Q: The target is translation initiation factor IF-1 from the Patescibacteria group: MSDQKQKEDGTIIDALPDTKFKVKLNDGREILAYLAGKMRINYIKVMIGDKVTLELSPDGTKGRIIFRK
The starting antibody Fv, numbered sequentially along each chain, is: VH: QVQLQQSGPGLVKPSQTLSLTCGISGDSITSLDSEWNWLRQSPSRGLEWLGRTRYSYKWRNDYAVSMKSRITINPDTSRNQFSLQLNSVTPEDTAVYYCARLYLLDEEHLVFAFDVWGRGTLVTVSS VL: QSVLTQPPSASGTPGQRVTISCSGSSSNSNIRYVNWYQQVPGKPPKLLIYYNSKRPSGVSDRFSGSKSGTSASLAISGLQSEDEADYYCEAYDGSLRALVFGGGTKLTVL

Predicted structure:
């Protein structure tokens, strides 16, 4: 079945406290993002400059980083 | 425990500016998990979201389209409070006004909900 | 007219199960989740259900919620007189770029 959550690609442009990040989406939006628990469990780290895929909140102002490219 | 304390006048004349303030205790206005909202409620329109201010490495505002020509929401970090200004009011703006926190309740699914509300302020717009 | 449609009223007798529906229009096809609020007369709304079906701490397990597509439902089992209140659903509407509430349902306990 298709994923109902909106996915977007972006680039990490800043690291914030509590494993939060500022991400610039490919459409130019800058949003607050959280590292998904699955990535933390699998020892996947992200840093400034990394290309990532995010699932967005309904209003598109927040993201959950689910994949590092 | 987070609490919201509303203040402001309950009577405003038509064409003037409605002005309310919401104080925050138990949370920081700059919390990344919290967004600071104004809503109102009247018998004719029910419960309406008016707008919010939120801190995300800088202050950002979102306003309901119907309101955005008249509304301003301002944070005040030094007093840990936020305000509502609604210009050019008419009797149709008579309502109970609420401040409320929209809070991240589920990080895994990015779920936000209004988990803390002020007690409400009846504002009557009348000559 | 509200973007989220609720019946204006519902009723039941003590001990019964009552459901309250919340339906989005076709313009709300991207509603991801619904929250529910209870409002006792004279008081502000109180969060009752979030993310379709989750209960915050302190909310009785007599309250349950579900969502299928653009439709959501709040169920109240073991109805009690203190359940008499107004109930609102809430969601983000992407076409309006706004948080929206249903018109509310007044629950009467007979």
């Amino acid at each position: 079945m298709s994923d109902q959550k909106q996915k977007e690609d972006g680039t990490i442009i800043d690291a914030l406290p509590d494993t939060k990040f500022k991400v610039k989406l490919n459409d130019g939006r800058e949003i607050l993002a959280y590292l998904a628990g699955k990535m933390r469990i699998n020892y996947i780290k992200v840093m400034i400059g990394d290309k990532v895929t995010l699932e967005l909140s309904p209003d598109g102002t927040k993201g959950r980083i689910i994949f590092r490219k | 425990q987070v609490q919201l304390q509303q203040s402001g006048p309950g009577l405003v004349k038509p064409s003037q500016t409605l002005s309310l303030t919401c104080g925050i205790s138990g949370d920081s206005i700059t919390s990344l998990d919290s967004e600071w909202n104004w809503l109102r409620q009247s018998p004719s329109r029910g419960l309406e979201w008016l707008g919010r201010t939120r801190y995300s490495y800088k202050w950002r505002n979102d306003y309901a389209v119907s309101m955005k020509s008249r509304i301003t929401i301002n944070p005040d970090t030094s007093r840990n409070q936020f305000s509502l200004q609604l210009n050019s009011v008419t009797p149709e703006d008579t309502a109970v006004y609420y401040c409320a926190r929209l809070y991240l309740l589920d990080e895994e699914h990015l779920v936000f909900a209004f988990d803390v509300w002020g007690r409400g302020t009846l504002v009557t717009v009348s000559s | 007219q509200s973007v989220l449609t609720q019946p204006p009223s519902a009723s039941g007798t003590p001990g019964q199960r009552v459901t309250i529906s919340c339906s989005g229009s076709s313009s709300n096809s991207n509603i991801r989740y619904v929250n529910w609020y209870q409002q006792v007369p004279g008081k502000p709304p109180k969060l009752l259900i979030y993310y379709n079906s989750k209960r915050p701490s302190g909310v009785s397990d007599r309250f349950s919620g579900s969502k299928s597509g653009t439709s959501a439902s709040l169920a109240i089992s073991g109805l009690q007189s203190e359940d008499e209140a107004d109930y609102y659903c809430e969601a983000y509407d992407g076409s309006l770029r706004a948080l929206v509430f249903g018109g509310g349902t007044k629950l009467t306990v007979l």

A: All structures and binding effects here are computed predictions, not measurements.

Q: Light R32 touches target K5 and P58 and hydrogen-bonds to the L56 backbone, while light Y92 lies against P58 and D59. What do R32W and Y92Q do?

A: The design ranks far worse than the start, our baseline. It has no reliable pose, so contacts cannot explain why.

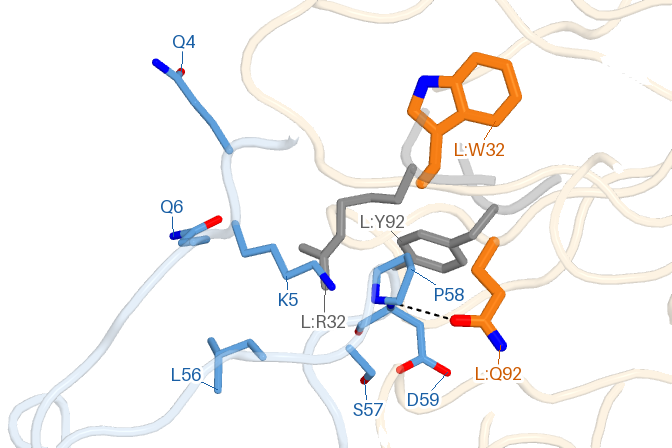
Light R32W and Y92Q near target K5, P58 and D59, with old side chains gray, new ones orange and target residues blue. The close-ups each come from a single predicted structure, whose polar contacts are dashed; a bond that most other predictions lack is treated as absent in the text.

Q: Heavy R52 forms a salt bridge with target D59. How does R52Y fare?

A: By the model, it is far less likely to bind. The pose is uncertain, but tyrosine is uncharged, so losing the bridge is a plausible cause.

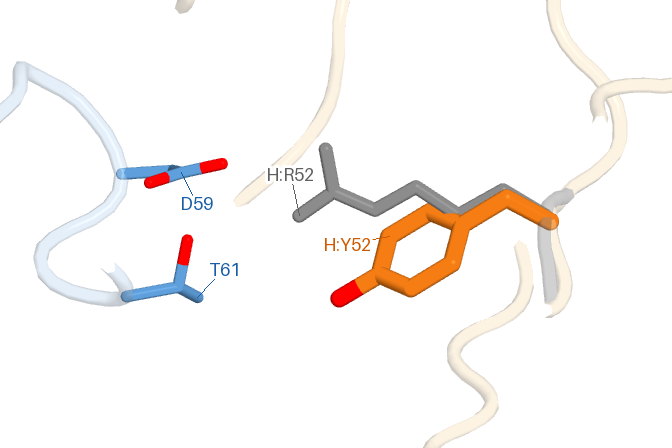
Heavy R52Y, overlaid on the baseline pose, near target D59 and T61.

Q: Light Y33 and Y92 both touch target P58. What about Y33M with Y92F?

A: The pair ranks lower, without a dependable pose. Aromatic rings often stack well on proline, so removing one may matter, but neither swap is isolated.

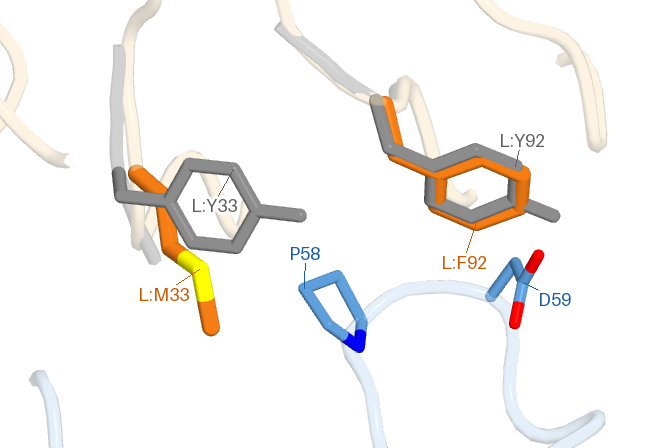
Light Y33M and Y92F near target P58 and D59.

Q: Heavy R60 grazes target E30, heavy L104 rests on Y34, and light Y33 on P58. What follows from R60E, L104P and Y33H?

A: This design ranks worse. E60 and H33 make no lasting contact, and P104 only brushes target Y34. Heavy Y57 also loses its hydrogen bond to target E30. Gains elsewhere apparently fail to compensate.

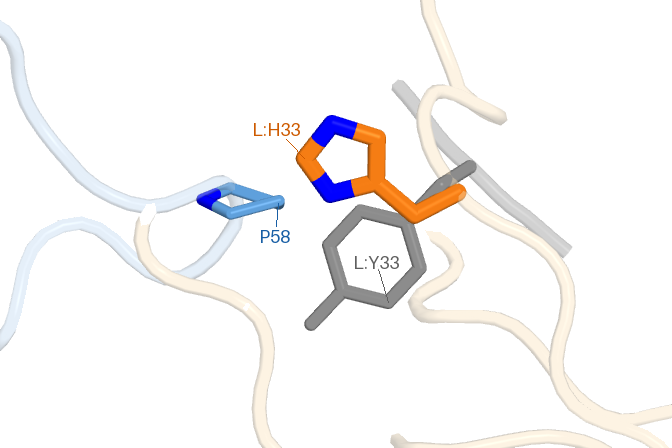
Light Y33H beside target P58.

Q: And light Y33W alone, at that P58 contact?

A: It ranks about level, so the baseline stays. Tryptophan still covers target P58, suggesting that either ring serves.

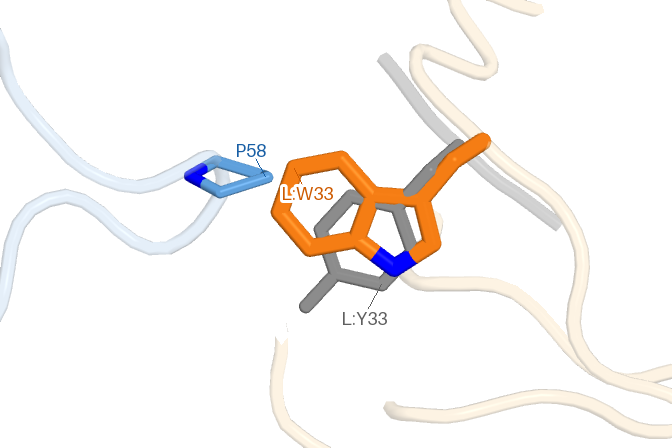
Light Y33W beside target P58.

Q: Heavy S56 skims target L32, heavy L104 meets Y34, and light Y92 meets P58 and D59. What of S56T, L104A and Y92D?

A: Together they rank much lower, with no trustworthy pose. Aspartate might repel target D59, though any of the swaps could be responsible.

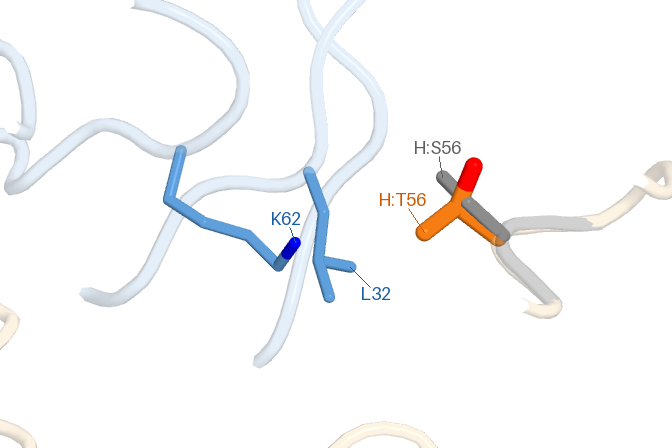
Heavy S56T, overlaid on the baseline pose, near target L32 and K62.

Q: In heavy CDR-H3, L104 touches target Y34, H109 grazes K5, and L110 nestles among Y34, L56, S57, G63 and R64. How about L104S, H109P and L110V?

A: The model finds this far less likely to bind, and the pose is unsettled. Valine may underfill the leucine's site, or proline may distort the loop.

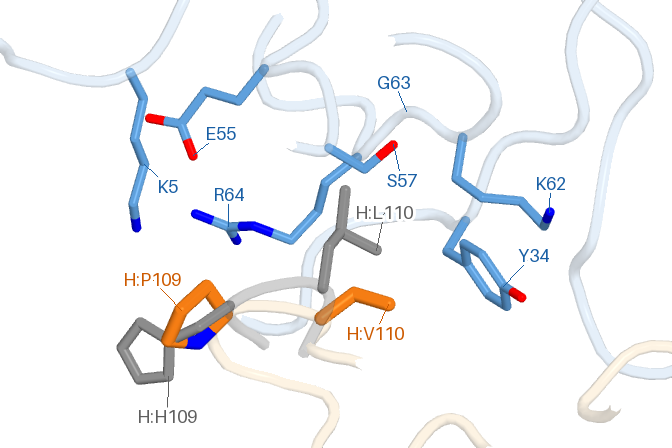
Heavy H109P and L110V, overlaid on the baseline pose, near target K5, Y34 and R64.

Q: Heavy F112 leans on target K62. What does F112Q do?

A: It ranks better and becomes the baseline. Glutamine only lightly touches target D59 and K62, but a polar side chain probably suits these charged neighbors better than a hydrophobic ring.

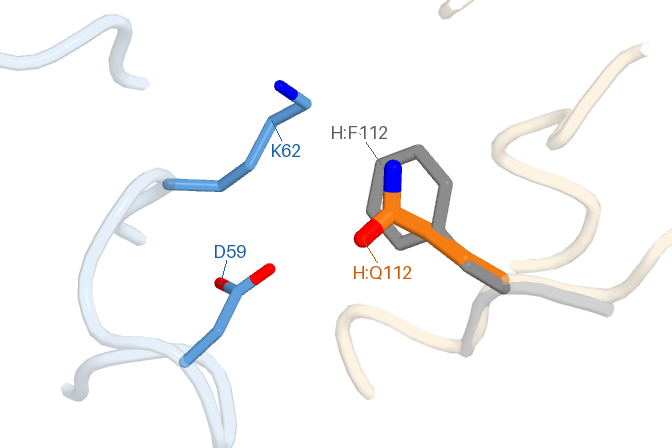
Heavy F112Q near target D59 and K62.

Q: In this baseline, heavy Y57 touches target K22. Light R32 pairs with target D3 and keeps its K5, L56 and P58 contacts. What about Y57F with R32G?

A: The design ranks higher, and both swaps carry forward. F57 packs against target L16, K22, I31 and L32, a largely hydrophobic patch that may favor a ring without a hydroxyl. G32 just brushes target M1, so the arginine's contacts appear dispensable. The credit cannot be divided.

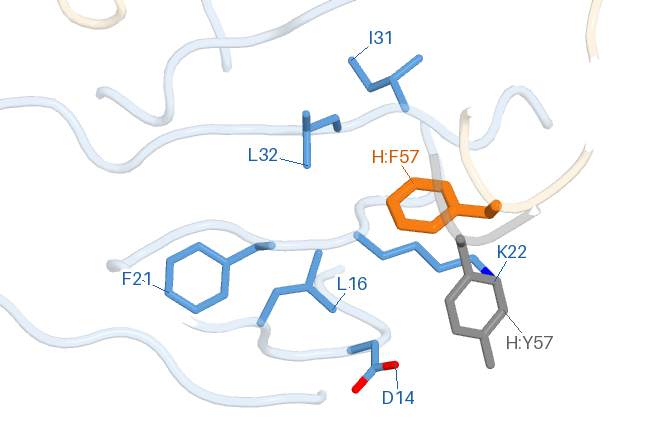
Heavy Y57F among target L16, K22, I31 and L32.

Q: Heavy R54 touches target T61, heavy L104 now meets Y34 and K62, and light I31 meets M1. How do R54K, L104I and I31L fare?

A: They rank worse. I104 keeps both contacts, and K54 hydrogen-bonds to target T61 but sits near the positive K62. L31 leaves target M1 and merely skims S2 and D3. Repulsion or lost packing could contribute.

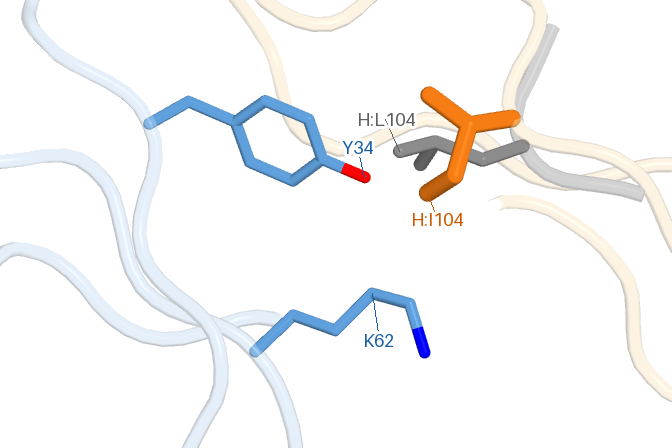
Heavy L104I near target Y34 and K62.

Q: Heavy E35 bridges to target K62, near D59. Heavy E108 bridges to target R64 and bonds to the G37 backbone, and heavy L110 fills its site beside Y34. What of E35H, E108R and L110F?

A: Binding becomes far less likely, by the model. H35 touches target T61, R108 makes backbone hydrogen bonds with Y34 and R64, and F110 keeps the leucine's partners. Both salt bridges vanish, a likely cost against this basic surface.

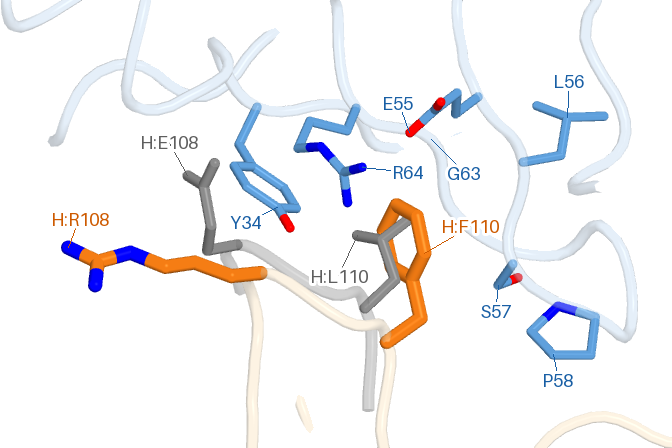
Heavy E108R and L110F near target Y34, L56 and R64.

Q: Heavy R52 pairs with target D59, R60 grazes E30, and L104 touches Y34 and K62. What happens with R52Q, R60K and L104I?

A: The design ranks far lower. K60 gains a hydrogen bond to the target E30 backbone and I104 keeps its contacts, but Q52 has no stable partner. As with R52Y, the missing salt bridge is the main suspect.

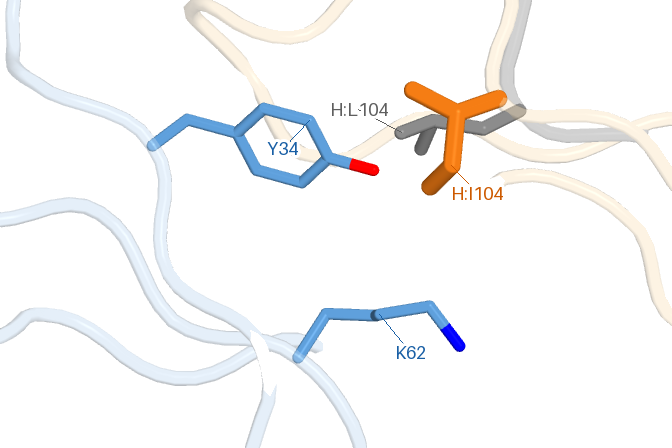
Heavy L104I beside target Y34 and K62.

Q: Heavy Q112 sits lightly against target D59 and K62. And Q112W?

A: That ranks much worse. Tryptophan packs on target K62, which now lies near the like charges of heavy R52 and R54, and heavy D33 loses its hydrogen bond to target Y34. A bulky ring seems to disturb this polar cluster.

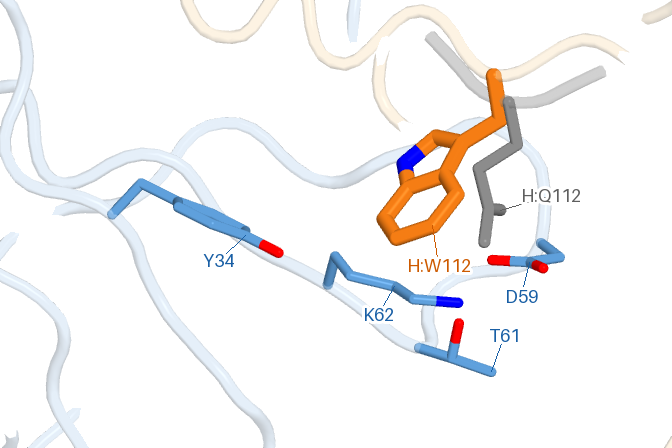
Heavy Q112W near target Y34, D59 and K62.

Q: What does heavy E108Y do alone, where glutamate holds target R64 and G37?

A: It is less likely to bind, by the model. Tyrosine touches G37 and retains the backbone bond with R64, but loses the salt bridge and the G37 hydrogen bond. The acid itself appears to matter.

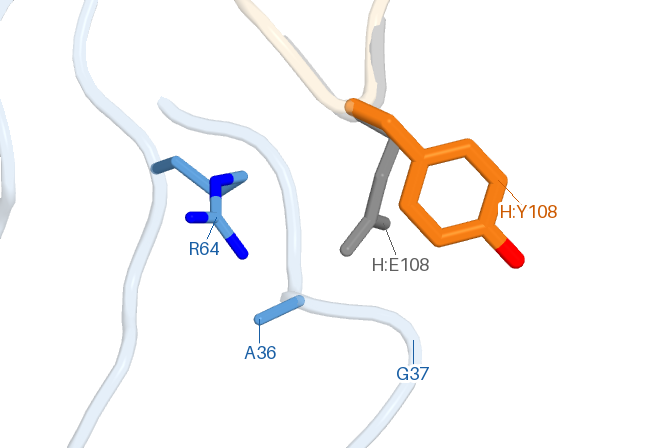
Heavy E108Y near target G37 and R64.

Q: Heavy L104 touches target Y34 and K62, heavy H109 grazes K5, and light N52 has no regular partner. What about L104G, H109N and N52F?

A: This ranks better and becomes the baseline. G104 gives up its contacts, N109 makes a backbone hydrogen bond with target K5, and F52 packs on M1. Heavy E107 gains a salt bridge to target K20, and light Y33 a backbone bond with S2. Gripping the target's N-terminus may help, though no swap is isolated.

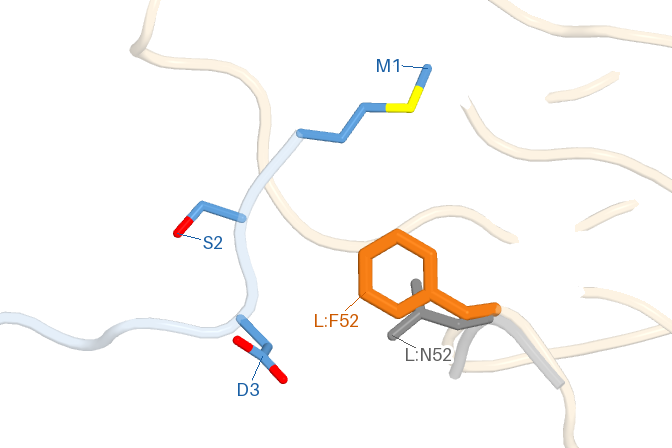
Light N52F near target M1, S2 and D3.

Q: Light Y33 bonds with target S2 and touches P58, while light Y51 rests on D3. How do Y33F and Y51R fare?

A: They rank lower, leaving the baseline unchanged. F33 touches target D3, K5 and P58 but loses the S2 bond. R51 bridges to D3 yet approaches the positive K5, which may offset that gain.

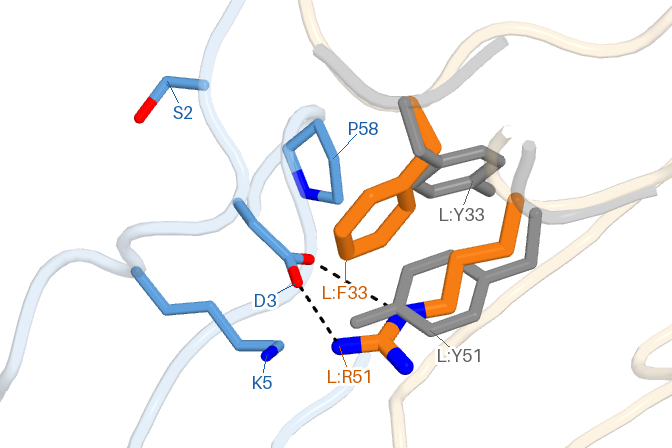
Light Y33F and Y51R near target S2, D3, K5 and P58.

Q: Which design is best overall?

A: The one carrying heavy Y57F, L104G, H109N and F112Q with light R32G and N52F. It ranks far above the start, with a confidently predicted interface: VH: QVQLQQSGPGLVKPSQTLSLTCGISGDSITSLDSEWNWLRQSPSRGLEWLGRTRYSFKWRNDYAVSMKSRITINPDTSRNQFSLQLNSVTPEDTAVYYCARLYGLDEENLVQAFDVWGRGTLVTVSS VL: QSVLTQPPSASGTPGQRVTISCSGSSSNSNIGYVNWYQQVPGKPPKLLIYYFSKRPSGVSDRFSGSKSGTSASLAISGLQSEDEADYYCEAYDGSLRALVFGGGTKLTVL

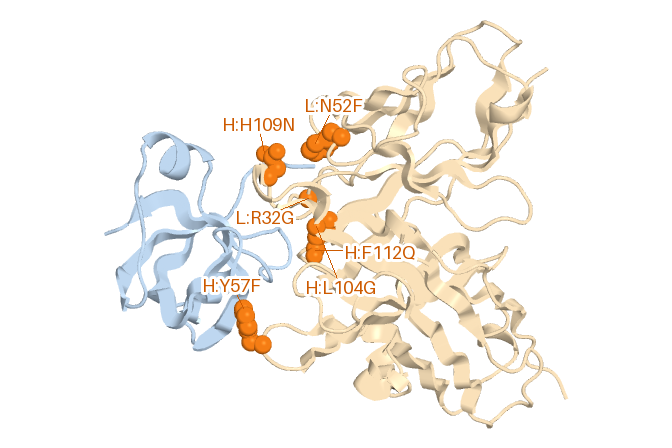
The final complex, with the target pale blue, the binder pale orange and changed side chains as orange spheres.

Q: What does this target want from a binder?

A: The predictions favor complementary charges, most clearly arginine at heavy 52 for target D59 and glutamate at heavy 108 for R64. Acids at heavy 33 and 107 also meet target K20, and one at heavy 35 meets K62.

The best design packs heavy L110 between target Y34, L56 and R64, and heavy F57 on the L16, I31 and L32 patch. Light Y33 and Y92 cover target P58, with tryptophan tolerated at 33, and light I31 and F52 hold M1. Glycine is accommodated at heavy 104 and light 32, at least alongside the accompanying swaps.

The predictions prefer polar glutamine at heavy 112. They argue against bulky rings there, against removing the D59 or R64 salt bridges and, more tentatively, against placing positive charges beside the target's lysines.